# Side-chain changes at a nanobody interface with an archaeal PepSY domain-containing protein

A surface made of a largely polar helix and a short acidic loop posed an awkward chemical problem. It offered little hydrophobic area to bury, and any polar group that a binder covered would need a partner to replace the water it lost. This site belonged to a PepSY domain-containing protein from unclassified Candidatus Bathyarchaeota, and the binder was a 113-residue nanobody. All structures and binding effects described here were computed, and none was measured.

Target sequence: MTQKSLADSVERERSQAEAGAREFIKQKHSRVERIFLRTVYRERNTWVLHGEVQFKRAYFFGAERSFRLQINPETGEVASYEEHAVSRRNEVK

Starting nanobody: EVQLVESGGGVVQPGGSLRLSCVASRIGYRLNLIAWYRQTPGNQRDWLATIFPDGYTSYADSVKGRFTVSRDNAKNTVYLQMNSLRPEDTALYYCRDQLTGYWGQGTLVTVSS

Predicted complex (target, then binder):
Amino acid sequence: MTQKSLADSVERERSQAEAGAREFIKQKHSRVERIFLRTVYRERNTWVLHGEVQFKRAYFFGAERSFRLQINPETGEVASYEEHAVSRRNEVK
Amino acid sequence: EVQLVESGGGVVQPGGSLRLSCVASRIGYRLNLIAWYRQTPGNQRDWLATIFPDGYTSYADSVKGRFTVSRDNAKNTVYLQMNSLRPEDTALYYCRDQLTGYWGQGTLVTVSS
Repeated sequence: MTQKSLADSVERERSQAEAGAREFIKQKHSRVERIFLRTVYRERNTWVLHGEVQFKRAYFFGAERSFRLQINPETGEVASYEEHAVSRRNEVK
Repeated sequence: EVQLVESGGGVVQPGGSLRLSCVASRIGYRLNLIAWYRQTPGNQRDWLATIFPDGYTSYADSVKGRFTVSRDNAKNTVYLQMNSLRPEDTALYYCRDQLTGYWGQGTLVTVSS
């Protein structure tokens, strides 16, 4: 709660953005094994999170998707969300 | 489909208090990232407060110090405690799941002198 410096405020915002992103991904997918947050940065009044989600692999090798999520750390509103398949076959060398 | 359901609205004198509640219509639907908004006639809905999954809360400047958002995980309920109410707080109050975009139907708060 108590804000001591700008650094503490930015860290709190980042923490809230990361928590929101993890919950968003868990709600969007039913078989989440792990979530990686690769790049997290502030863009004006929102935070942008790039990452990967891995699904339970017992059934399918290399099952994962990459994502980009943008969230307002004050209101919790999701401004945008994109996800893309990650090639798990490596058929192109 | 999930509906959020607000309750606790009513008529109160200036300076009074009310506590609003937000629940989900479906058993098992968790309220994780919930915000409160209000709307007056002819205007868009204004964001008031948000409670995050870890319990952190944030507030619009217009309500800081007067309104408090909280959650009871055992009851899967989110609350908005409104103190020191003023006539300009008269509005239809909504809760919204920020992750899914689902809204409630609203509960009317009237502050009359």

Residues were numbered sequentially along each chain, without an antibody numbering scheme. On the target helix, E23 initially met binder N32, P53 and L99, and L99 also reached F24 and Q27. Binder D54 hydrogen-bonded to target Q16, and binder Y56 lay against R12 and Q16. Binder F52 bridged the helix and the target loop, P73 to V78, which also contacted binder L33, Y37, W47, T50, S58 and Q98.

At each step a script altered the template, meaning the best design so far, and the variant was compared with it.

## CDR2 and CDR3 around the target loop

Step 1 introduced F52N in CDR2, and predicted binding was far weaker. The phenylalanine had rested against target Q16, E74 and G76, whereas the asparagine variant could not be placed reliably on the target. A small amide probably could not replace the broad ring between helix and loop.

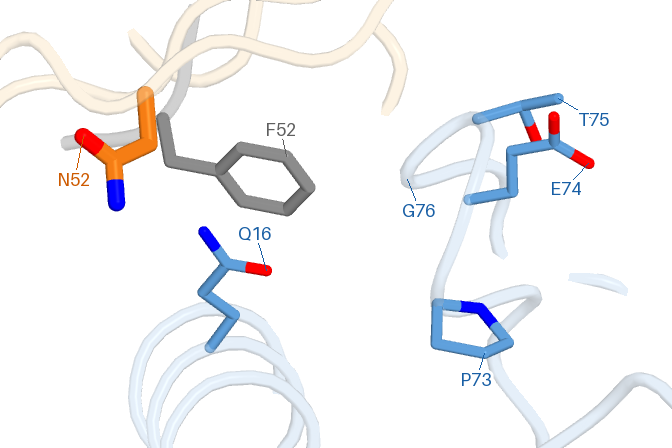
Binder change F52N is shown near target Q16 and P73 to G76, with the old side chain gray, the new one orange and target residues blue. These views use one predicted model apiece and draw its polar contacts as dashes; the discussion ignores those that don't recur across predictions.

Step 2 paired Y56V in CDR2 with Q98F in CDR3, making the design much less likely to bind, by the model. Y56 had covered target R12 and Q16, while Q98 had hydrogen-bonded to the backbone of target T75 and lain against G76. No dependable complex emerged. Lost helix coverage and a lost polar bond were both plausible causes, and the pair could not be separated.

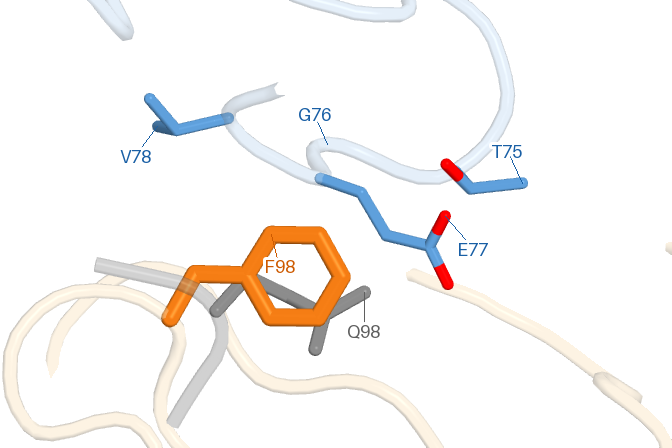
Binder change Q98F is shown with target T75 to V78, with the variant laid onto the earlier design's pose.

With F52G in step 3, predicted binding was again far weaker. Glycine removed the whole side chain that had met target Q16, E74 and G76, and the binding geometry became uncertain. Because no polar side chain had been added, the result suggested that losing the ring was itself costly, although extra backbone flexibility may have contributed.

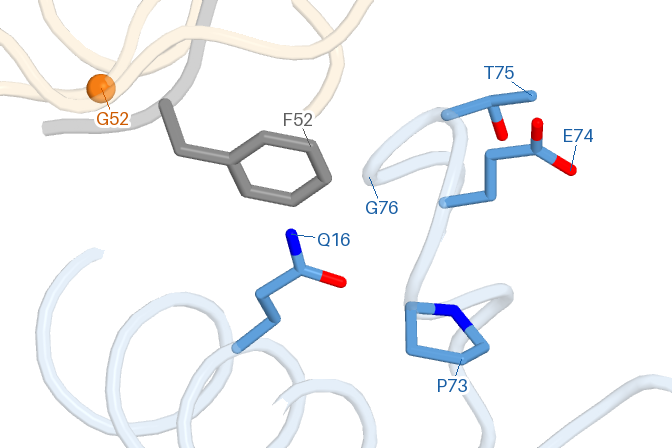
Binder change F52G is shown with target Q16 and P73 to G76.

Step 4, S58A in CDR2, weakened predicted binding. The serine had sat against target E74 and hydrogen-bonded to its backbone, but alanine, lacking a hydroxyl, only grazed it. Binder Y37 also lost its hydrogen bond to target E77. New contacts from binder R96 and Q98 to E77, and a main-chain bond between Q98 and target V78, apparently did not compensate.

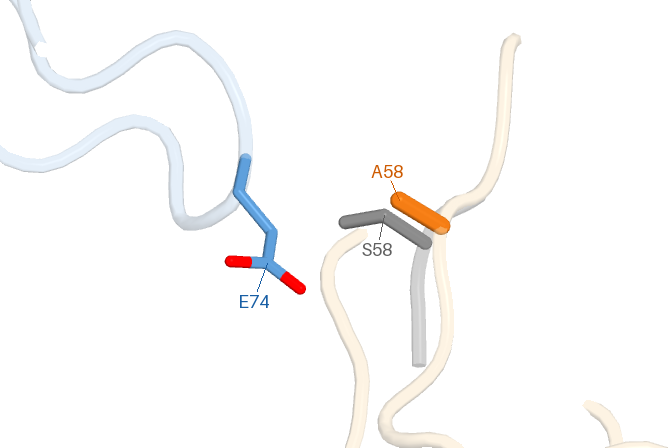
Binder change S58A is shown beside target E74.

F52W, in step 5, made the design more likely to bind, by the model. Tryptophan kept the contacts with target Q16, E74 and G76 and extended to P73. The wider ring may have outweighed two losses nearby, the contact of binder P53 with target E23 and the hydrogen bond from binder D54 to target Q16. This variant became the template.

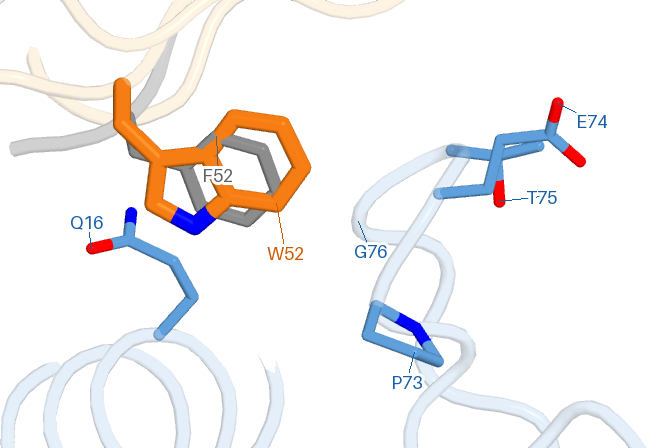
Binder change F52W is shown with target Q16 and P73 to G76.

Step 6 combined T50S and W52Q, and predicted binding fell sharply. Binder T50 had touched target T75 and hydrogen-bonded to its backbone, while W52 had spanned helix and loop. The variant had no trustworthy placement. Since serine retained a hydroxyl, the missing ring was the likelier cause in light of steps 1 and 3, but neither change was tested alone.

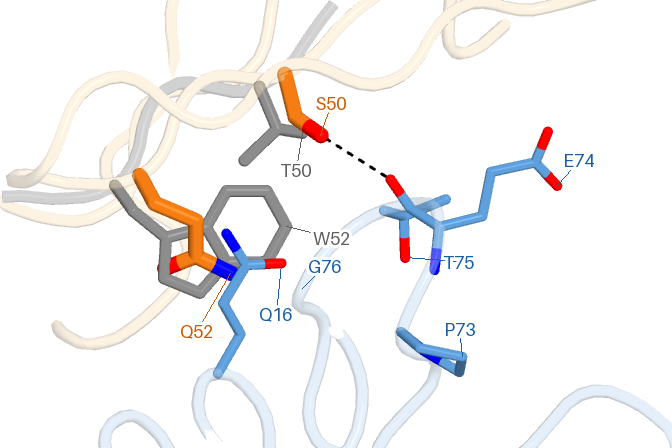
Binder changes T50S and W52Q are shown with target Q16 and P73 to G76.

## The helix face and its junction with the loop

Step 7 brought P53I in CDR2 together with D97A in CDR3, and predicted binding was stronger. The template's proline had no persistent target contact, whereas isoleucine settled against target E23. D97 had only brushed target Q27, alanine made no lasting contact, and binder L99 also lost touch with Q27.

Isoleucine may have gained by covering the aliphatic part of the glutamate, and removing a negative charge near an acidic site may also have helped. The credit could not be divided, and both changes passed into the template.

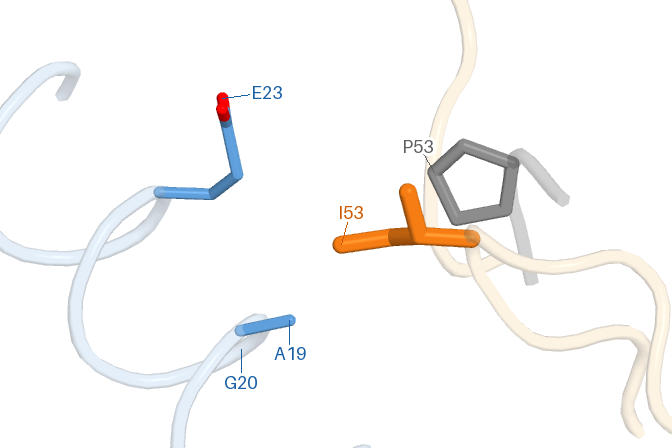
Binder change P53I is shown with target A19, G20 and E23.

After W52T in step 8, the design was far less likely to bind, by the model. In the updated template the tryptophan had contacted target Q16, I71, P73 and G76, but with threonine no convincing complex formed. A short branched side chain was presumably unable to span that distance.

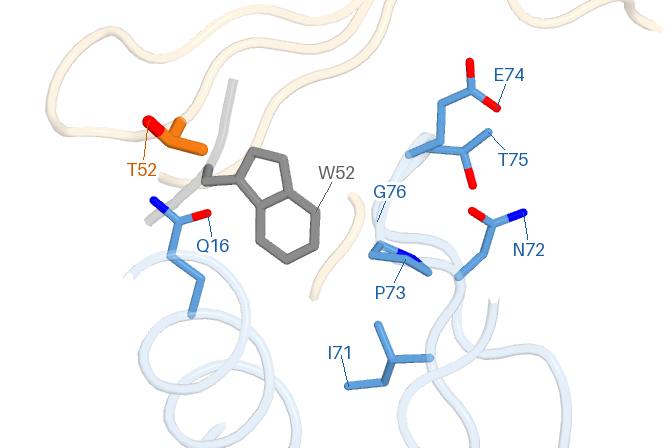
Binder change W52T is shown with target Q16 and I71 to G76.

## CDR3 between helix and loop

Step 9, Q98T, left predicted binding about the same. Glutamine had bonded to the backbone of target T75 and rested on G76. Threonine bonded to the G76 backbone instead and touched G76 and E77, while binder R96 gained a salt bridge to target E77. One polar link to the loop seemed to substitute for another, and the template kept Q98.

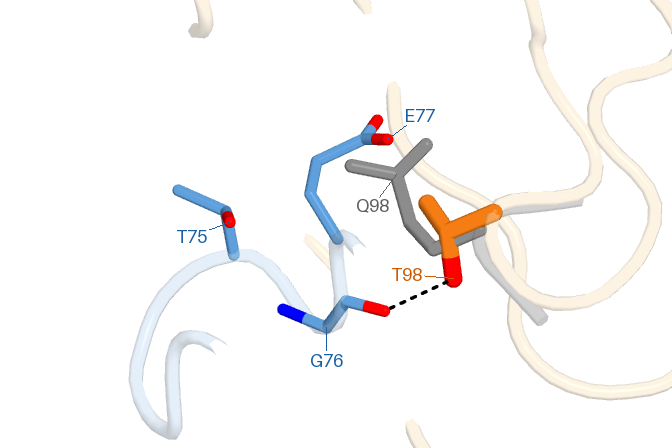
Binder change Q98T is shown with target T75, G76 and E77.

In step 10, L99G made predicted binding much weaker. Leucine had covered target G20, E23 and F24, a partly nonpolar patch of the helix, whereas glycine scarcely reached F24. Binder Q98 left the target loop to bond with the backbone of G20 and F24, and binder Y37 lost its bond to target E77. The leucine therefore appeared both to bury surface and to keep its neighbour directed toward the loop.

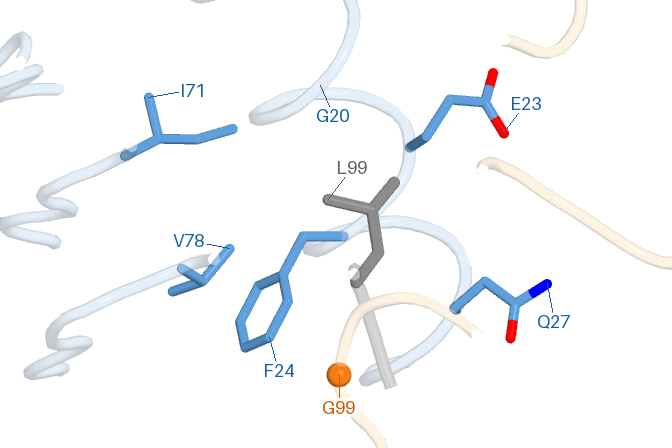
Binder change L99G is shown with target G20, E23, F24, Q27, I71 and V78.

The Q98M variant of step 11 was less likely to bind, by the model. Methionine lay along target G76 and E77 but did not replace glutamine's hydrogen bond to the T75 backbone, and the bond between binder Y37 and target E77 also disappeared. Taken with Q98T, this implied that hydrogen bonding mattered more here than side-chain length.

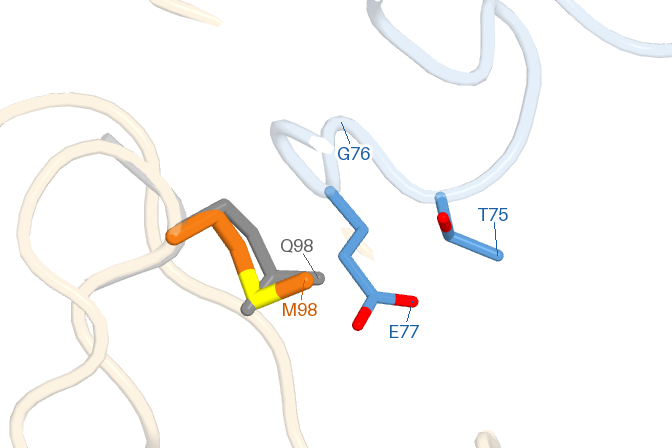
Binder change Q98M is shown with target T75, G76 and E77.

## CDR1 and the base of CDR2

Step 12 made two CDR1 changes, N32Q and A35G, with essentially no effect on predicted binding. The template's N32 had only skimmed target E23 and Q27, while the longer glutamine rested on E23 and hydrogen-bonded to Q27. Glycine gave up alanine's faint contact with target T75. The effects may have been small or may have cancelled, and neither change was kept.

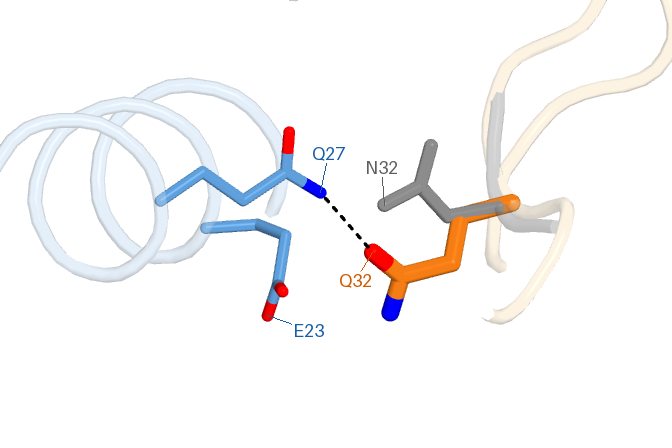
Binder change N32Q is shown with target E23 and Q27.

T50L in step 13 gave far weaker predicted binding. Threonine had fitted against target T75 and bonded to its backbone, and the leucine variant found no reliable orientation. Leucine both lacked the hydroxyl and added bulk, so a lost bond, crowding or both could have been responsible.

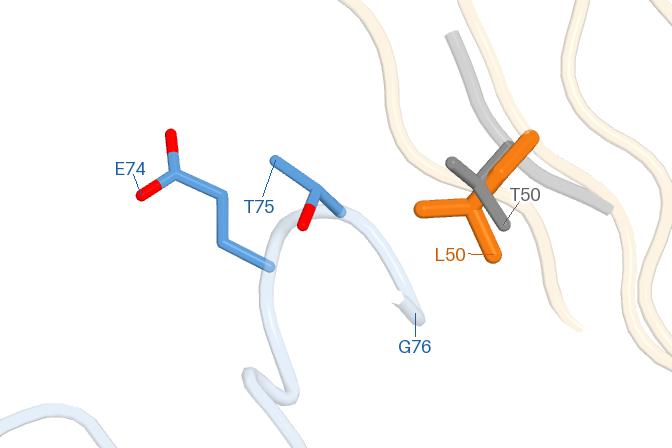
Binder change T50L is shown with target E74, T75 and G76.

With L33I in step 14, the design was about as likely to bind as the template, by the model. Leucine had leaned on target G76, whereas isoleucine made only glancing contact with G20 and G76, and binder N32 settled against target E23. The exact shape of this aliphatic residue seemed to matter little, and L33 was retained.

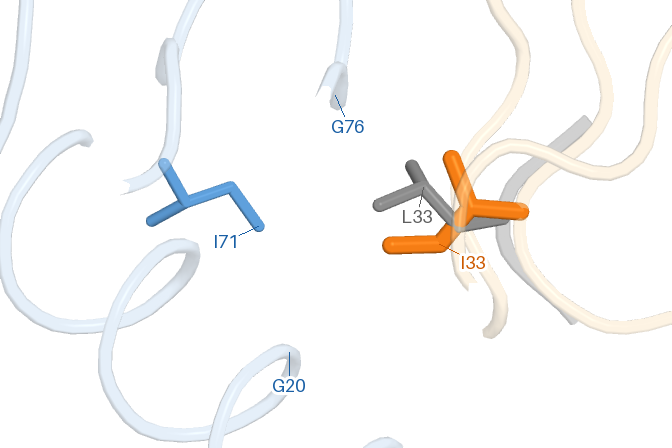
Binder change L33I is shown with target G20, I71 and G76.

Step 15 combined N32T with A35N, and predicted binding was much weaker. Both positions had been marginal contacts, but T32 now met target E23, and N35 pressed against target T75 and bonded to its backbone. Binder Q98 gained bonds to the backbone of target G20 and G76, and binder L99 reached target Q27.

However, binder T50 and S58 lost their bonds to the target loop backbone, and W52 lost contact with target P73. The larger residue at position 35 may have displaced the loop from CDR2, although neither change was isolated.

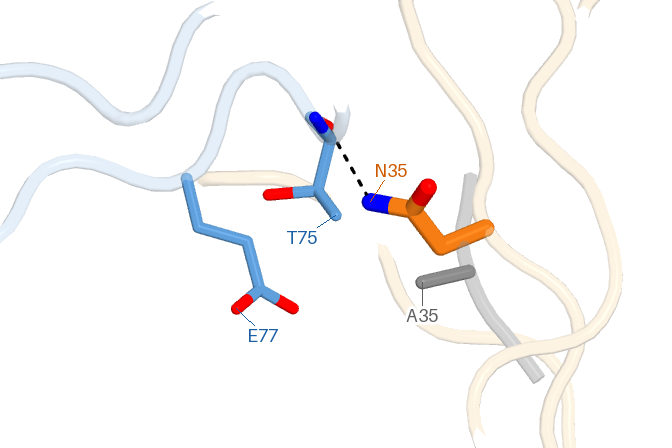
Binder change A35N is shown with target T75 and E77.

## CDR2 at the helix–loop junction

Step 16, W52F, strengthened predicted binding, and the variant became the template. Tryptophan had contacted target Q16, I71, P73 and G76, of which phenylalanine kept only Q16 and G76. Binder L33 also lost its contact with target G76. Along the helix, however, binder I53 reached target A19, binder D54 rested against Q16, and binder Y56 hydrogen-bonded to R12.

This reversed the preference seen in step 5. With P53I and D97A present, the smaller ring may have allowed CDR2 to sit closer to the helix.

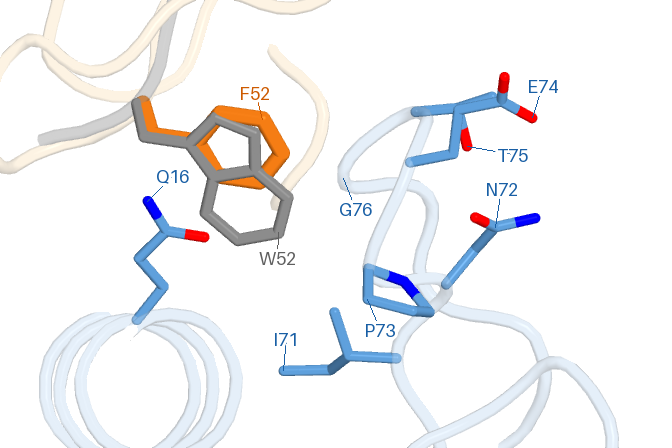
Binder change W52F is shown with target Q16 and I71 to G76.

## The whole interface

The best design overall came from step 16. It differed from the start only by P53I and D97A, yet its predicted binding was far stronger, and its interface was modelled with confidence.

Final nanobody: EVQLVESGGGVVQPGGSLRLSCVASRIGYRLNLIAWYRQTPGNQRDWLATIFIDGYTSYADSVKGRFTVSRDNAKNTVYLQMNSLRPEDTALYYCRAQLTGYWGQGTLVTVSS

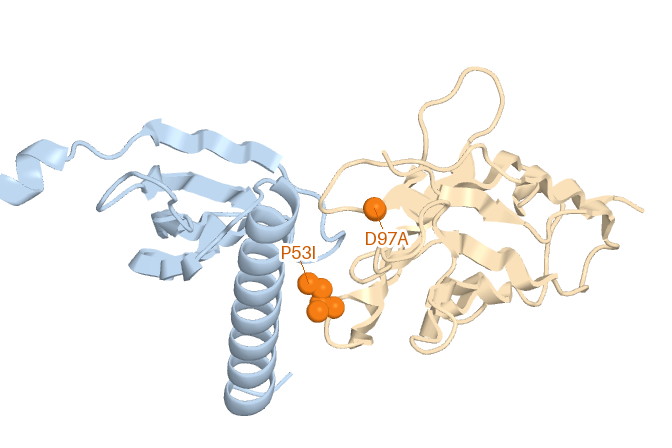
The final complex is shown with the target pale blue, the binder pale orange and the side chains that differ from the start as orange spheres.

The predictions favored an aromatic ring at binder position 52, between target Q16 and G76, with the choice of phenylalanine or tryptophan depending on the rest of the design. Against the target helix they favored leucine at binder position 99, covering G20, E23 and F24. Isoleucine at 53, over target A19 and E23, was favored together with alanine at 97.

Along the target loop, the predictions favored hydrogen bonds to the backbone, supplied by the small hydroxyl side chains of binder T50 and S58 and by glutamine or threonine at 98. Binder Y37, W47, D54 and Y56 also lined the final interface, although none was tested alone. The changes to avoid, by the model, were small or polar non-aromatic residues at 52, glycine at 99, and nonpolar replacements at 50, 58 or 98. New contacts brought no predicted benefit when they came at the cost of the bonds between CDR2 and the target loop backbone.